# Side-chain replacements in a minibinder against ComFB

The target is the late competence development protein ComFB from Bacillota.

Target sequence: MIRNYIELTVEETVDDVIQKYKEKNPNTCTCARCRLDTMAIALNNLPTRYVVTNEGEIYTKVAMDLVGGRAQIVAAILNAIKIVQSNPRH

Starting binder sequence: NNMADIKKLIELRELLQELIDKVKKDPDVDFEEIGKKAKEILDEAIKIDPSIKRFEETLRIIFSEDSGSRKFVLIYLESLKAAVIETIKKLENQ

Structure prediction before any mutation:
């Protein structure tokens, strides 16, 4: 199965980043729509990294190949949050 | 030359570790000051490995006042250190 590693990582990370952002910005909306919009905007500003997944071993090796990529993912999510919160669809 | 570049990168790695330790240990740490020191390290690392330039915009975003947190600052510093370590490994294998 081919999966986008960046999408998987954003999905694993987005809720923590939103929560930390809300600690400094209490008016942050955390509804499902804002969450999905945040993920979509972040993903559209990140490169893709397609990997073959069977087991955790392959996932771990690909993660090591993306040295330093966690900072970029967090930054893309933070920018996406700012965009979504400035232009609410609700 | 590679040996001088490797020596400099090792220096930068150790400076990053000092920043990481300070952020972890000091509850009153000034993230603006950490960001300034991280920028200096970043600029030196870019001179040796231009691919590290990807960390410039990331620094601006993570250290902004409305977004910054101890957790994100640590993620940034650890990520930059990992990139410096990877460059050291590349140069050592040349």
């Amino acid at each position: 199965m081919i999966r986008n590693y960046i999408e998987l990582t954003v999905e694993e990370t987005v809720d923590d980043v939103i929560q930390k952002y809300k600690e400094k910005n209490p008016n942050t909306c955390t509804c499902a729509r804002c969450r999905l919009d945040t993920m979509a905007i972040a993903l559209n500003n990140l490169p893709t990294r397609y990997v073959v997944t069977n087991e955790g071993e392959i996932y771990t090796k690909v993660a090591m190949d993306l040295v330093g990529g966690r900072a970029q993912i967090v930054a893309a999510i933070l920018n996406a949050i700012k965009i979504v919160q400035s232009n609410p669809r609700h | 030359n590679n040996m001088a570049d490797i020596k400099k990168l090792i220096e930068l790695r150790e400076l990053l570790q000092e920043l990481i330790d300070k952020v972890k240990k000091d509850p009153d740490v000034d993230f603006e000051e950490i960001g300034k020191k991280a920028k200096e390290i970043l600029d030196e690392a870019i001179k040796i490995d231009p691919s590290i330039k990807r960390f410039e915009e990331t620094l601006r975003i993570i250290f902004s006042e409305d977004s910054g947190s101890r957790k994100f600052v640590l993620i940034y510093l650890e990520s930059l250190k990992a990139a410096v370590i990877e460059t050291i490994k590349k140069l050592e294998n040349q």

All structures described here are computed models, and the binding outcomes are predictions drawn from them rather than measurements.

## Step 1: Isoleucine 61 to arginine

With arginine at position 61, the binder is predicted to bind far more weakly than the starting design, which remains the current lead. Ile61, on the binder's third helix, rests against target Ala75, Leu78 and Asn79, whereas the variant has no reliably modeled complex. A long, charged side chain probably suits this largely nonpolar patch poorly.

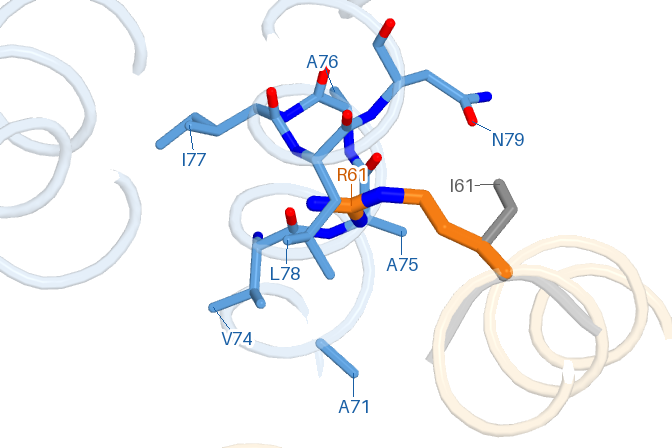
Isoleucine 61 to arginine, overlaid on the earlier pose, with the old side chain gray, the new one orange and target residues, including Ala75, Leu78 and Asn79, blue. In every panel, a dashed line is a polar contact in that particular model; the discussion ignores those that don't recur across predictions.

## Step 2: Isoleucine 75 to tyrosine and serine 79 to threonine

The Tyr75/Thr79 variant is expected to perform much worse than the current lead. On the binder's fourth helix, Ile75 meets target Arg70, Ala71 and Val74, while Ser79 touches target Gly68 and hydrogen-bonds to the Ala71 backbone. The variant cannot be placed with confidence, perhaps because added bulk crowds this close approach.

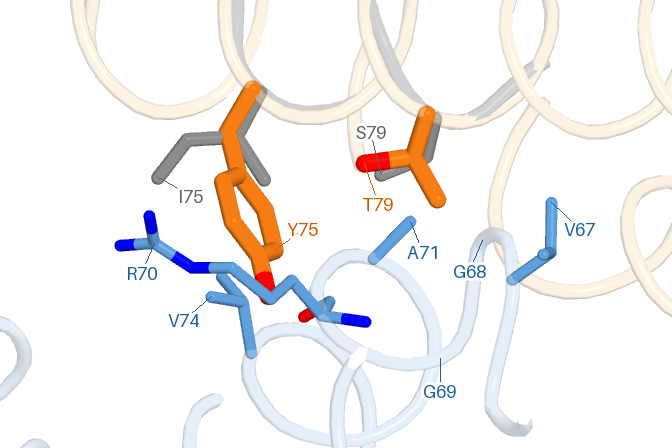
Isoleucine 75 to tyrosine and serine 79 to threonine, overlaid on the earlier pose beside target Gly68, Arg70, Ala71 and Val74.

## Step 3: Threonine 58 to serine, isoleucine 62 to valine and aspartate 66 to asparagine

Ser58, Val62 and Asn66 together are a predicted impairment. Binder Ser58 keeps the hydrogen bond to target Gln72 but loses threonine's packing against Ala71 and Ala75, and binder Val62 no longer reaches target Ala71. In the binder's loop, Asn66 retains a backbone hydrogen bond to target Asn25 but gives up the salt bridge to Lys82. Any of these losses could contribute.

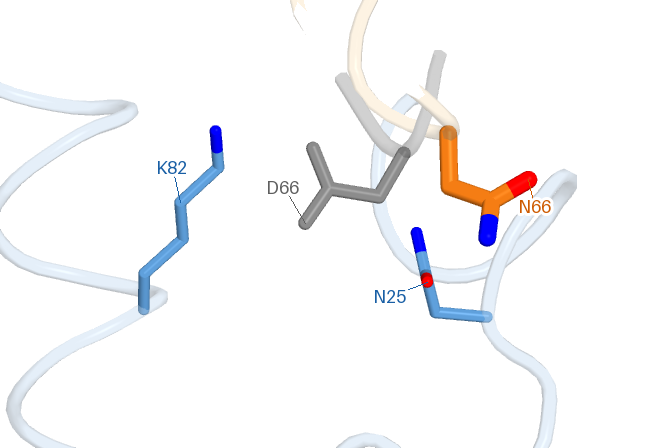
Aspartate 66 to asparagine, with target Asn25 and Lys82.

## Step 4: Phenylalanine 55 to histidine and serine 79 to tyrosine

The binder carrying His55 and Tyr79 has weaker computed binding than the current lead. His55, on the third helix, loses phenylalanine's contact with target Gly68. Binder Tyr79 spreads over target Gly68, Ala71 and Gln72, hydrogen-bonding to Gln72 instead of the Ala71 backbone. Binder Thr58 loses its own bond to Gln72, so the broader contact may come at its neighbors' expense.

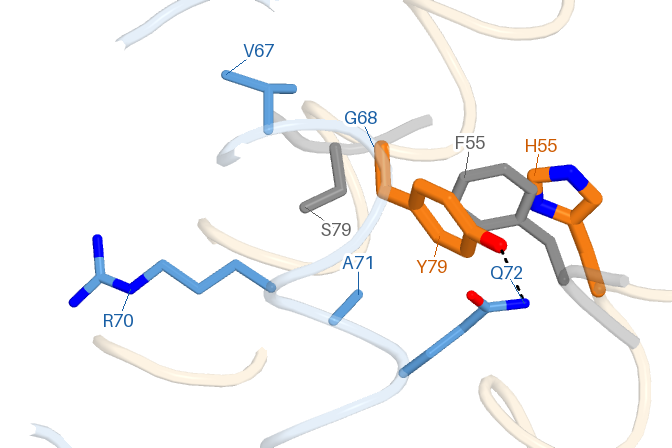
Serine 79 to tyrosine and phenylalanine 55 to histidine, with target Gly68, Ala71 and Gln72.

## Step 5: Phenylalanine 55 to serine, glutamate 65 to glutamine and lysine 71 to asparagine

In the models, the Ser55/Gln65/Asn71 variant fares far worse and finds no convincing pose. In the current lead, Phe55 covers target Gly68, the binder's Glu65 backbone bonds to target Lys24, and binder Lys71 forms a salt bridge with target Asp16. Removing both the aromatic ring and the charge pair is a plausible cause.

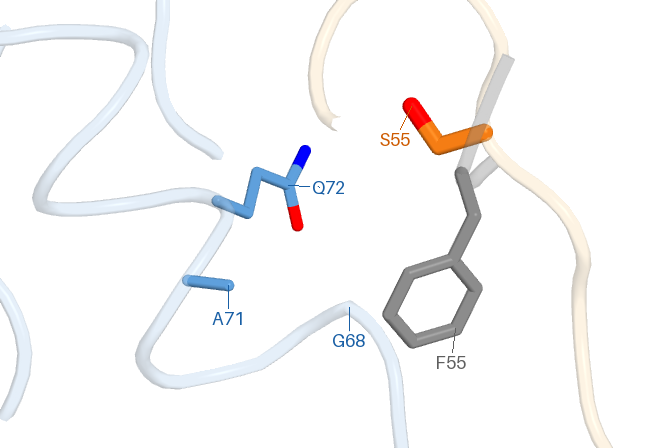
Phenylalanine 55 to serine, with target Gly68, Ala71 and Gln72.

## Step 6: Isoleucine 61 to valine

Valine at position 61 is a probable wash for predicted binding and is not carried forward. Like isoleucine, it touches target Ala75, Leu78 and Asn79. A branched, nonpolar side chain one carbon smaller appears sufficient.

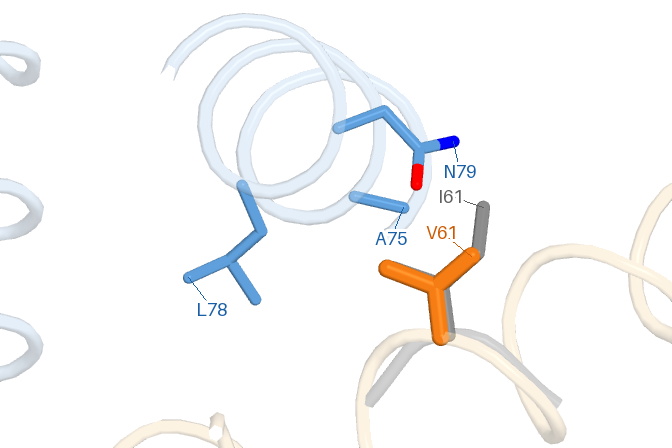
Isoleucine 61 to valine, with target Ala75, Leu78 and Asn79.

## Step 7: Arginine 54 to tryptophan and isoleucine 61 to tryptophan

With both tryptophans, the binder is expected to bind far more weakly than the current lead. No dependable complex emerges. The replacements remove the arginine that hydrogen-bonds to the backbone of target Val67 and put a large ring where isoleucine or valine fits. Crowding at binder position 61 is plausible, though not tested separately.

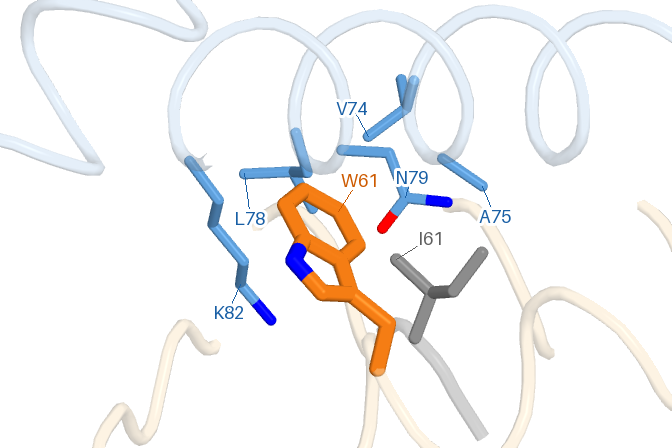
Isoleucine 61 to tryptophan, overlaid on the earlier pose beside target Ala75, Leu78 and Asn79.

## Step 8: Phenylalanine 55 to valine, threonine 58 to asparagine and serine 64 to arginine

The Val55/Asn58/Arg64 variant is predicted to perform much worse than the current lead. Val55 loses contact with target Gly68, and binder Asn58 lacks threonine's packing on target Ala71 and its hydrogen bond to Gln72. Binder Ser64 hydrogen-bonds to target Lys82; its replacement bonds to target Asn79 instead and brings a positive charge near that lysine. Repulsion may compound the lost packing.

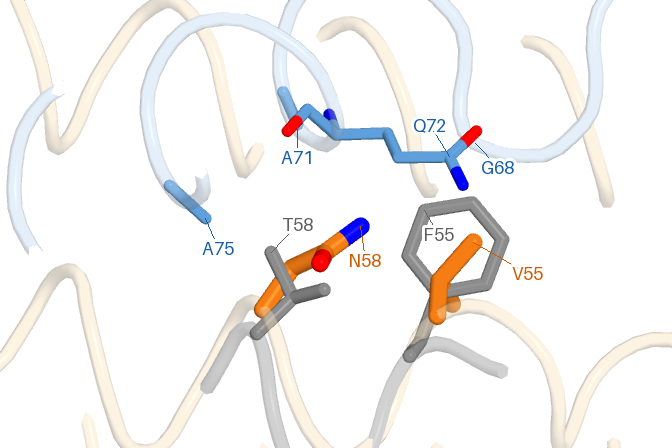
Threonine 58 to asparagine and phenylalanine 55 to valine, with target Gly68, Ala71, Gln72 and Ala75.

## Step 9: Arginine 54 to tyrosine

Tyrosine at position 54 is a predicted improvement, and this variant becomes the current lead. Binder Arg54, on the third helix, hydrogen-bonds to target Val67 and Gln72, whereas tyrosine only grazes target Gly68 and Gln72. Binder Ser79 gains a bond to the target's Val67 backbone, but binder Phe55 and Thr58 lose contacts. These changes do not readily explain the gain.

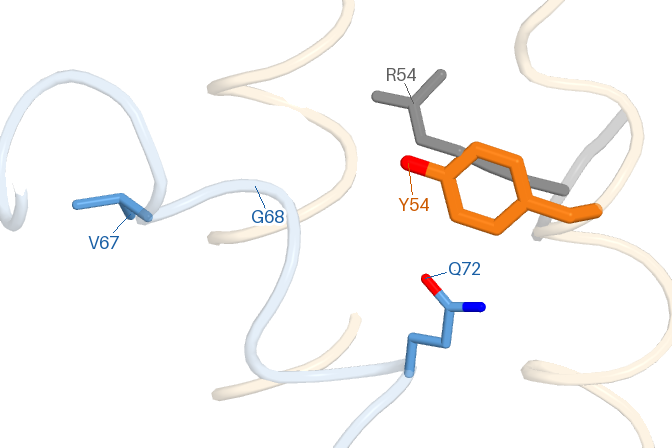
Arginine 54 to tyrosine, with target Val67, Gly68 and Gln72.

## Step 10: Glycine 68 to tryptophan and serine 79 to isoleucine

With Trp68 and Ile79, computed binding is far weaker than for the current lead, and the pose is uncertain. The binder's Gly68 lies in the loop, its backbone bonded to target Lys24. Tryptophan may disturb that loop, while isoleucine lacks the hydroxyl that lets serine bond to the target backbone around Val67 and Ala71.

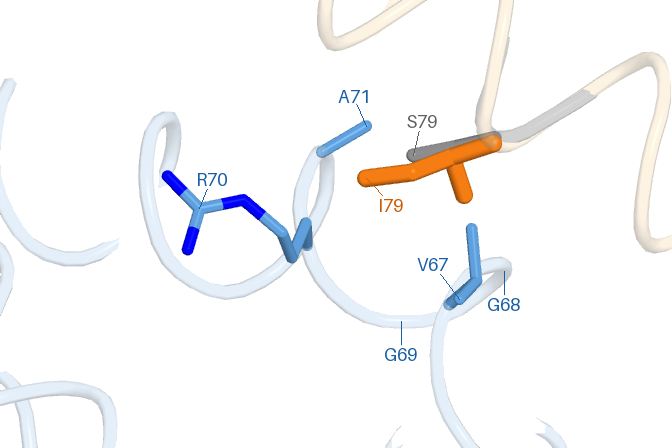
Serine 79 to isoleucine, overlaid on the earlier pose beside target Val67, Gly68 and Ala71.

## Step 11: Glycine 68 to valine and serine 79 to aspartate

The Val68/Asp79 variant performs better in the predictions, and both replacements join Tyr54 in the current lead. Val68 preserves the backbone bond to target Lys24, and binder Ser64 regains its bond to target Lys82. Binder Asp79 hydrogen-bonds to the backbone of target Arg70 and Ala71, at the start of a helix. Exposed amide groups at such sites welcome a carboxylate, which may explain the gain, although valine could contribute.

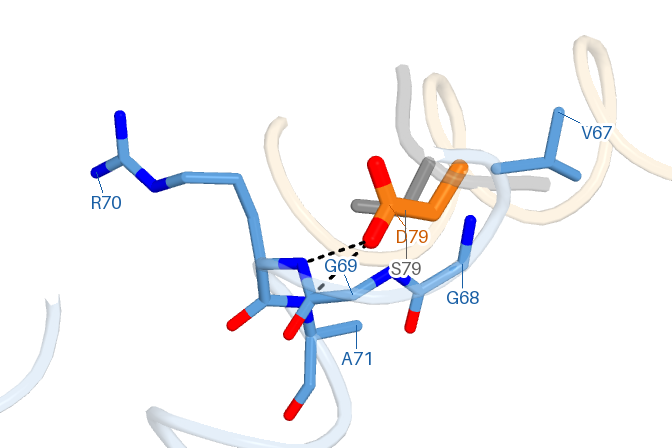
Serine 79 to aspartate, with target Gly68, Arg70 and Ala71.

## Step 12: Threonine 58 to tryptophan

Tryptophan at position 58 makes little predicted difference, so the current lead stands. Threonine here touches only target Ala71, while the indole ring also covers Gly68, Gln72 and Ala75. Binder Tyr54 meanwhile loses contact with target Gln72, possibly offsetting the added surface.

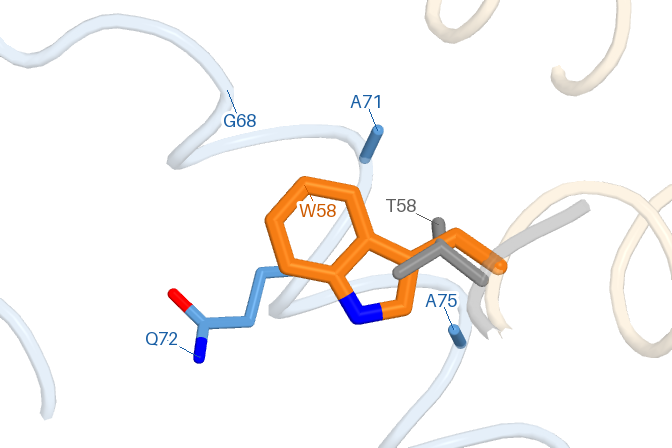
Threonine 58 to tryptophan, with target Gly68, Ala71, Gln72 and Ala75.

## Step 13: Phenylalanine 72 to serine, isoleucine 75 to alanine and aspartate 79 to lysine

The binder with Ser72, Ala75 and Lys79 is predicted to bind far more weakly, with no trustworthy pose. In the current lead, Phe72 nestles among target Val17, Lys20, Val74 and Leu78, and binder Ile75 lies against target Arg70 and Ala71. Shrinking both probably strips away nonpolar packing, while lysine cannot accept the backbone hydrogen bonds that aspartate does.

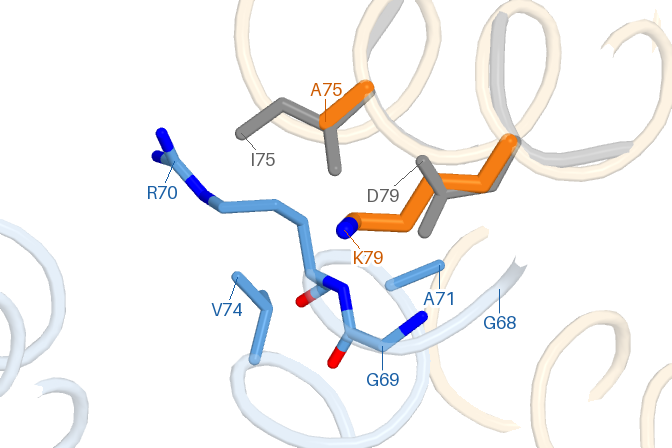
Aspartate 79 to lysine and isoleucine 75 to alanine, overlaid on the earlier pose beside target Arg70, Ala71 and Val74.

## Step 14: Tyrosine 54 to arginine, threonine 58 to tryptophan and serine 69 to histidine

Arg54, Trp58 and His69 together are a computed improvement, and all enter the current lead. Arg54 trades tyrosine's contact with target Gln72 for a bond to the Val67 backbone, and binder Trp58 again spans target Gly68, Ala71, Gln72 and Ala75. In the binder's loop, His69 reaches target Lys20 where serine has no steady contact, though the loop's backbone bonds to target Lys24 disappear. Since tryptophan alone is neutral and arginine earlier trails tyrosine, the benefit may come from histidine or from the combination.

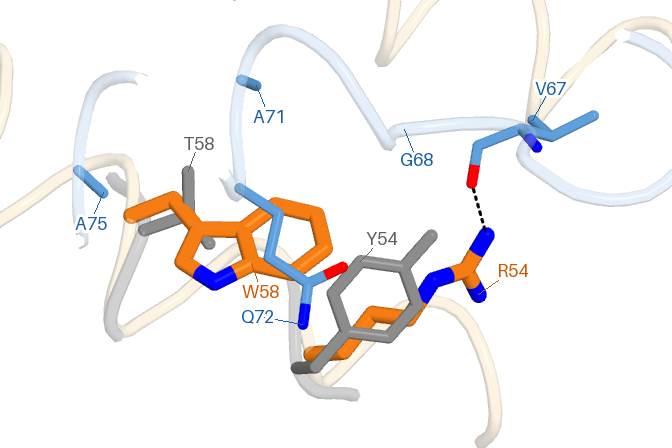
Threonine 58 to tryptophan and tyrosine 54 to arginine, with target Val67, Gly68, Ala71, Gln72 and Ala75.

## Step 15: Isoleucine 61 to tyrosine, aspartate 66 to isoleucine and aspartate 79 to glutamine

With Tyr61, Ile66 and Gln79, expected binding falls far below that of the current lead, and no reliable complex forms in the models. The binder loses the carboxylates that engage target Lys82 and the backbone of Arg70 and Ala71. It also presents a bulky ring to the patch around target Ala75. The separate costs cannot be resolved.

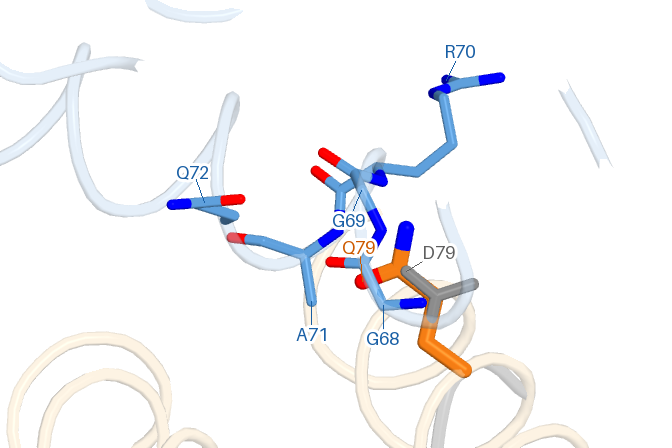
Aspartate 79 to glutamine, overlaid on the earlier pose beside target Gly68, Arg70 and Ala71.

## Step 16: Valine 68 to alanine and phenylalanine 72 to tryptophan

The Ala68/Trp72 variant is predicted to perform on par with the current lead and is not retained. Trp72 keeps phenylalanine's contacts with target Val17, Lys20 and Val74, exchanging Leu78 for Asp16. The backbones of binder Ala68 and Glu65 bond to target Lys24 again. The site seems able to accommodate either aromatic ring.

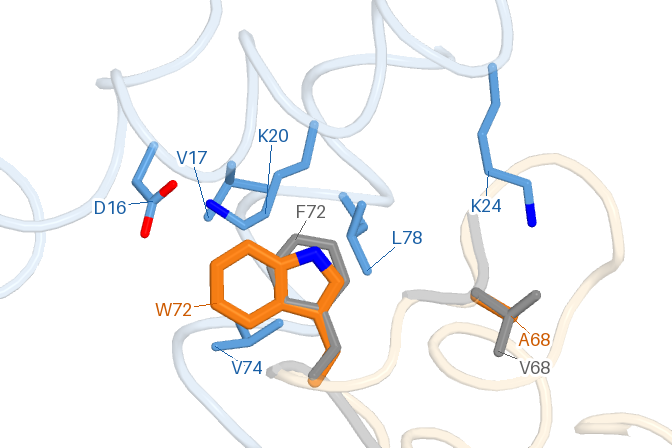
Phenylalanine 72 to tryptophan and valine 68 to alanine, with target Asp16, Val17, Lys20, Lys24, Val74 and Leu78.

## Step 17: Glutamate 57 to serine and alanine 82 to isoleucine

Ser57 with Ile82 is a predicted wash, leaving the current lead unchanged. On the binder's third helix, Ser57 loses glutamate's faint contact with target Asn79. On the fourth, Ile82 settles against target Val67, which alanine scarcely reaches. Both positions appear peripheral, although small opposing effects could cancel.

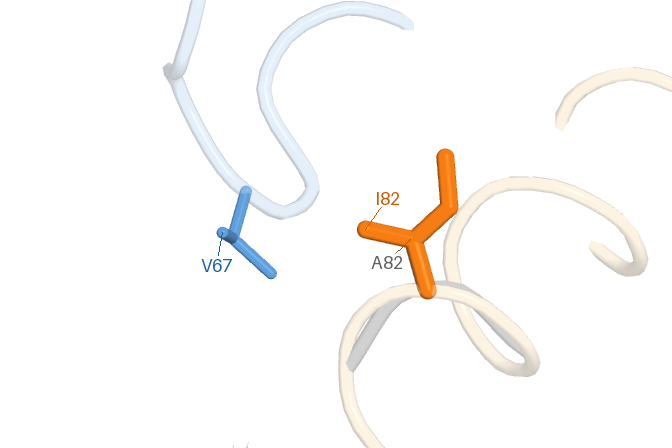
Alanine 82 to isoleucine, with target Val67.

## Step 18: Isoleucine 62 to tyrosine and aspartate 79 to histidine

The binder bearing Tyr62 and His79 is expected to bind far more weakly than the current lead, and its placement is uncertain. Binder Ile62 fits against target Ala71 and Val74, where tyrosine may be too large. Histidine is also probably a poor substitute for aspartate at the start of the target helix.

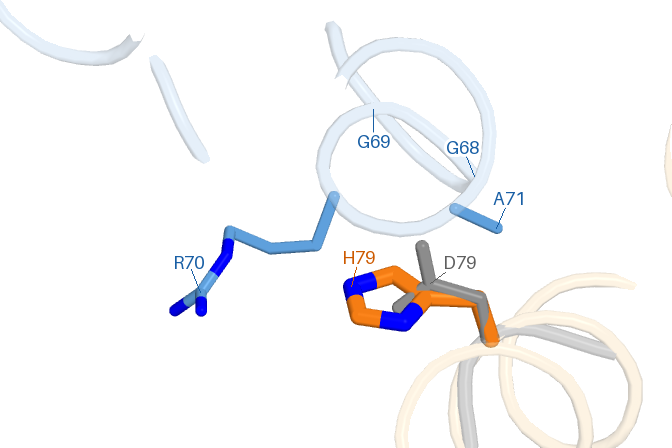
Aspartate 79 to histidine, overlaid on the earlier pose beside target Gly68, Arg70 and Ala71.

## The resulting design and what the predictions favor

The best design overall comes from step 14 and has a confidently modeled interface, with far better predicted binding than the start. It carries threonine 58 to tryptophan, glycine 68 to valine, serine 69 to histidine and serine 79 to aspartate.

Final binder sequence: NNMADIKKLIELRELLQELIDKVKKDPDVDFEEIGKKAKEILDEAIKIDPSIKRFEEWLRIIFSEDSVHRKFVLIYLEDLKAAVIETIKKLENQ

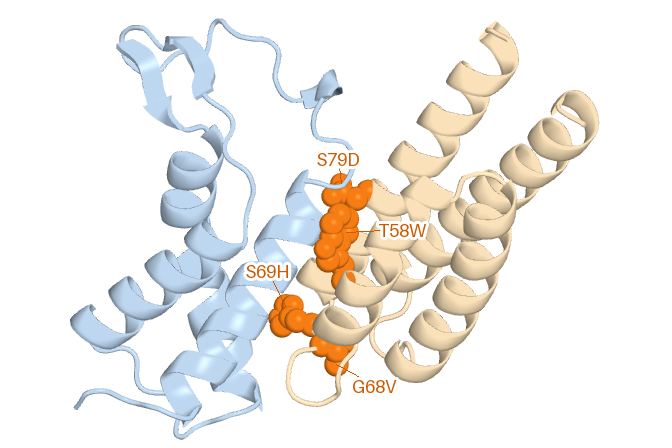
The final complex, with the target pale blue, the binder pale orange and side chains that differ from the start as orange spheres.

The predictions favor nonpolar cover for the target helix bearing Ala71, Val74, Ala75 and Leu78. On the binder, that means isoleucine or valine at 61, isoleucine at 62 and 75, and aromatic rings at 55 and 72. Trp58 is favored in company with Arg54 and His69, but offers no clear gain alone.

Around this core, the favored designs match the target's polar groups. Binder Asp79 meets the target backbone at Arg70 and Ala71, binder Lys71 pairs with target Asp16, and binder Ser64, Asp66 and Ser67 engage target Lys82.

The predictions disfavor arginine at binder position 61. On the less direct evidence of combined replacements, they also argue against large rings at 61, 62 or 75, small side chains at 55, 72 or 75, a positive charge beside target Lys82, and giving up either salt bridge or the binder's aspartate at 79.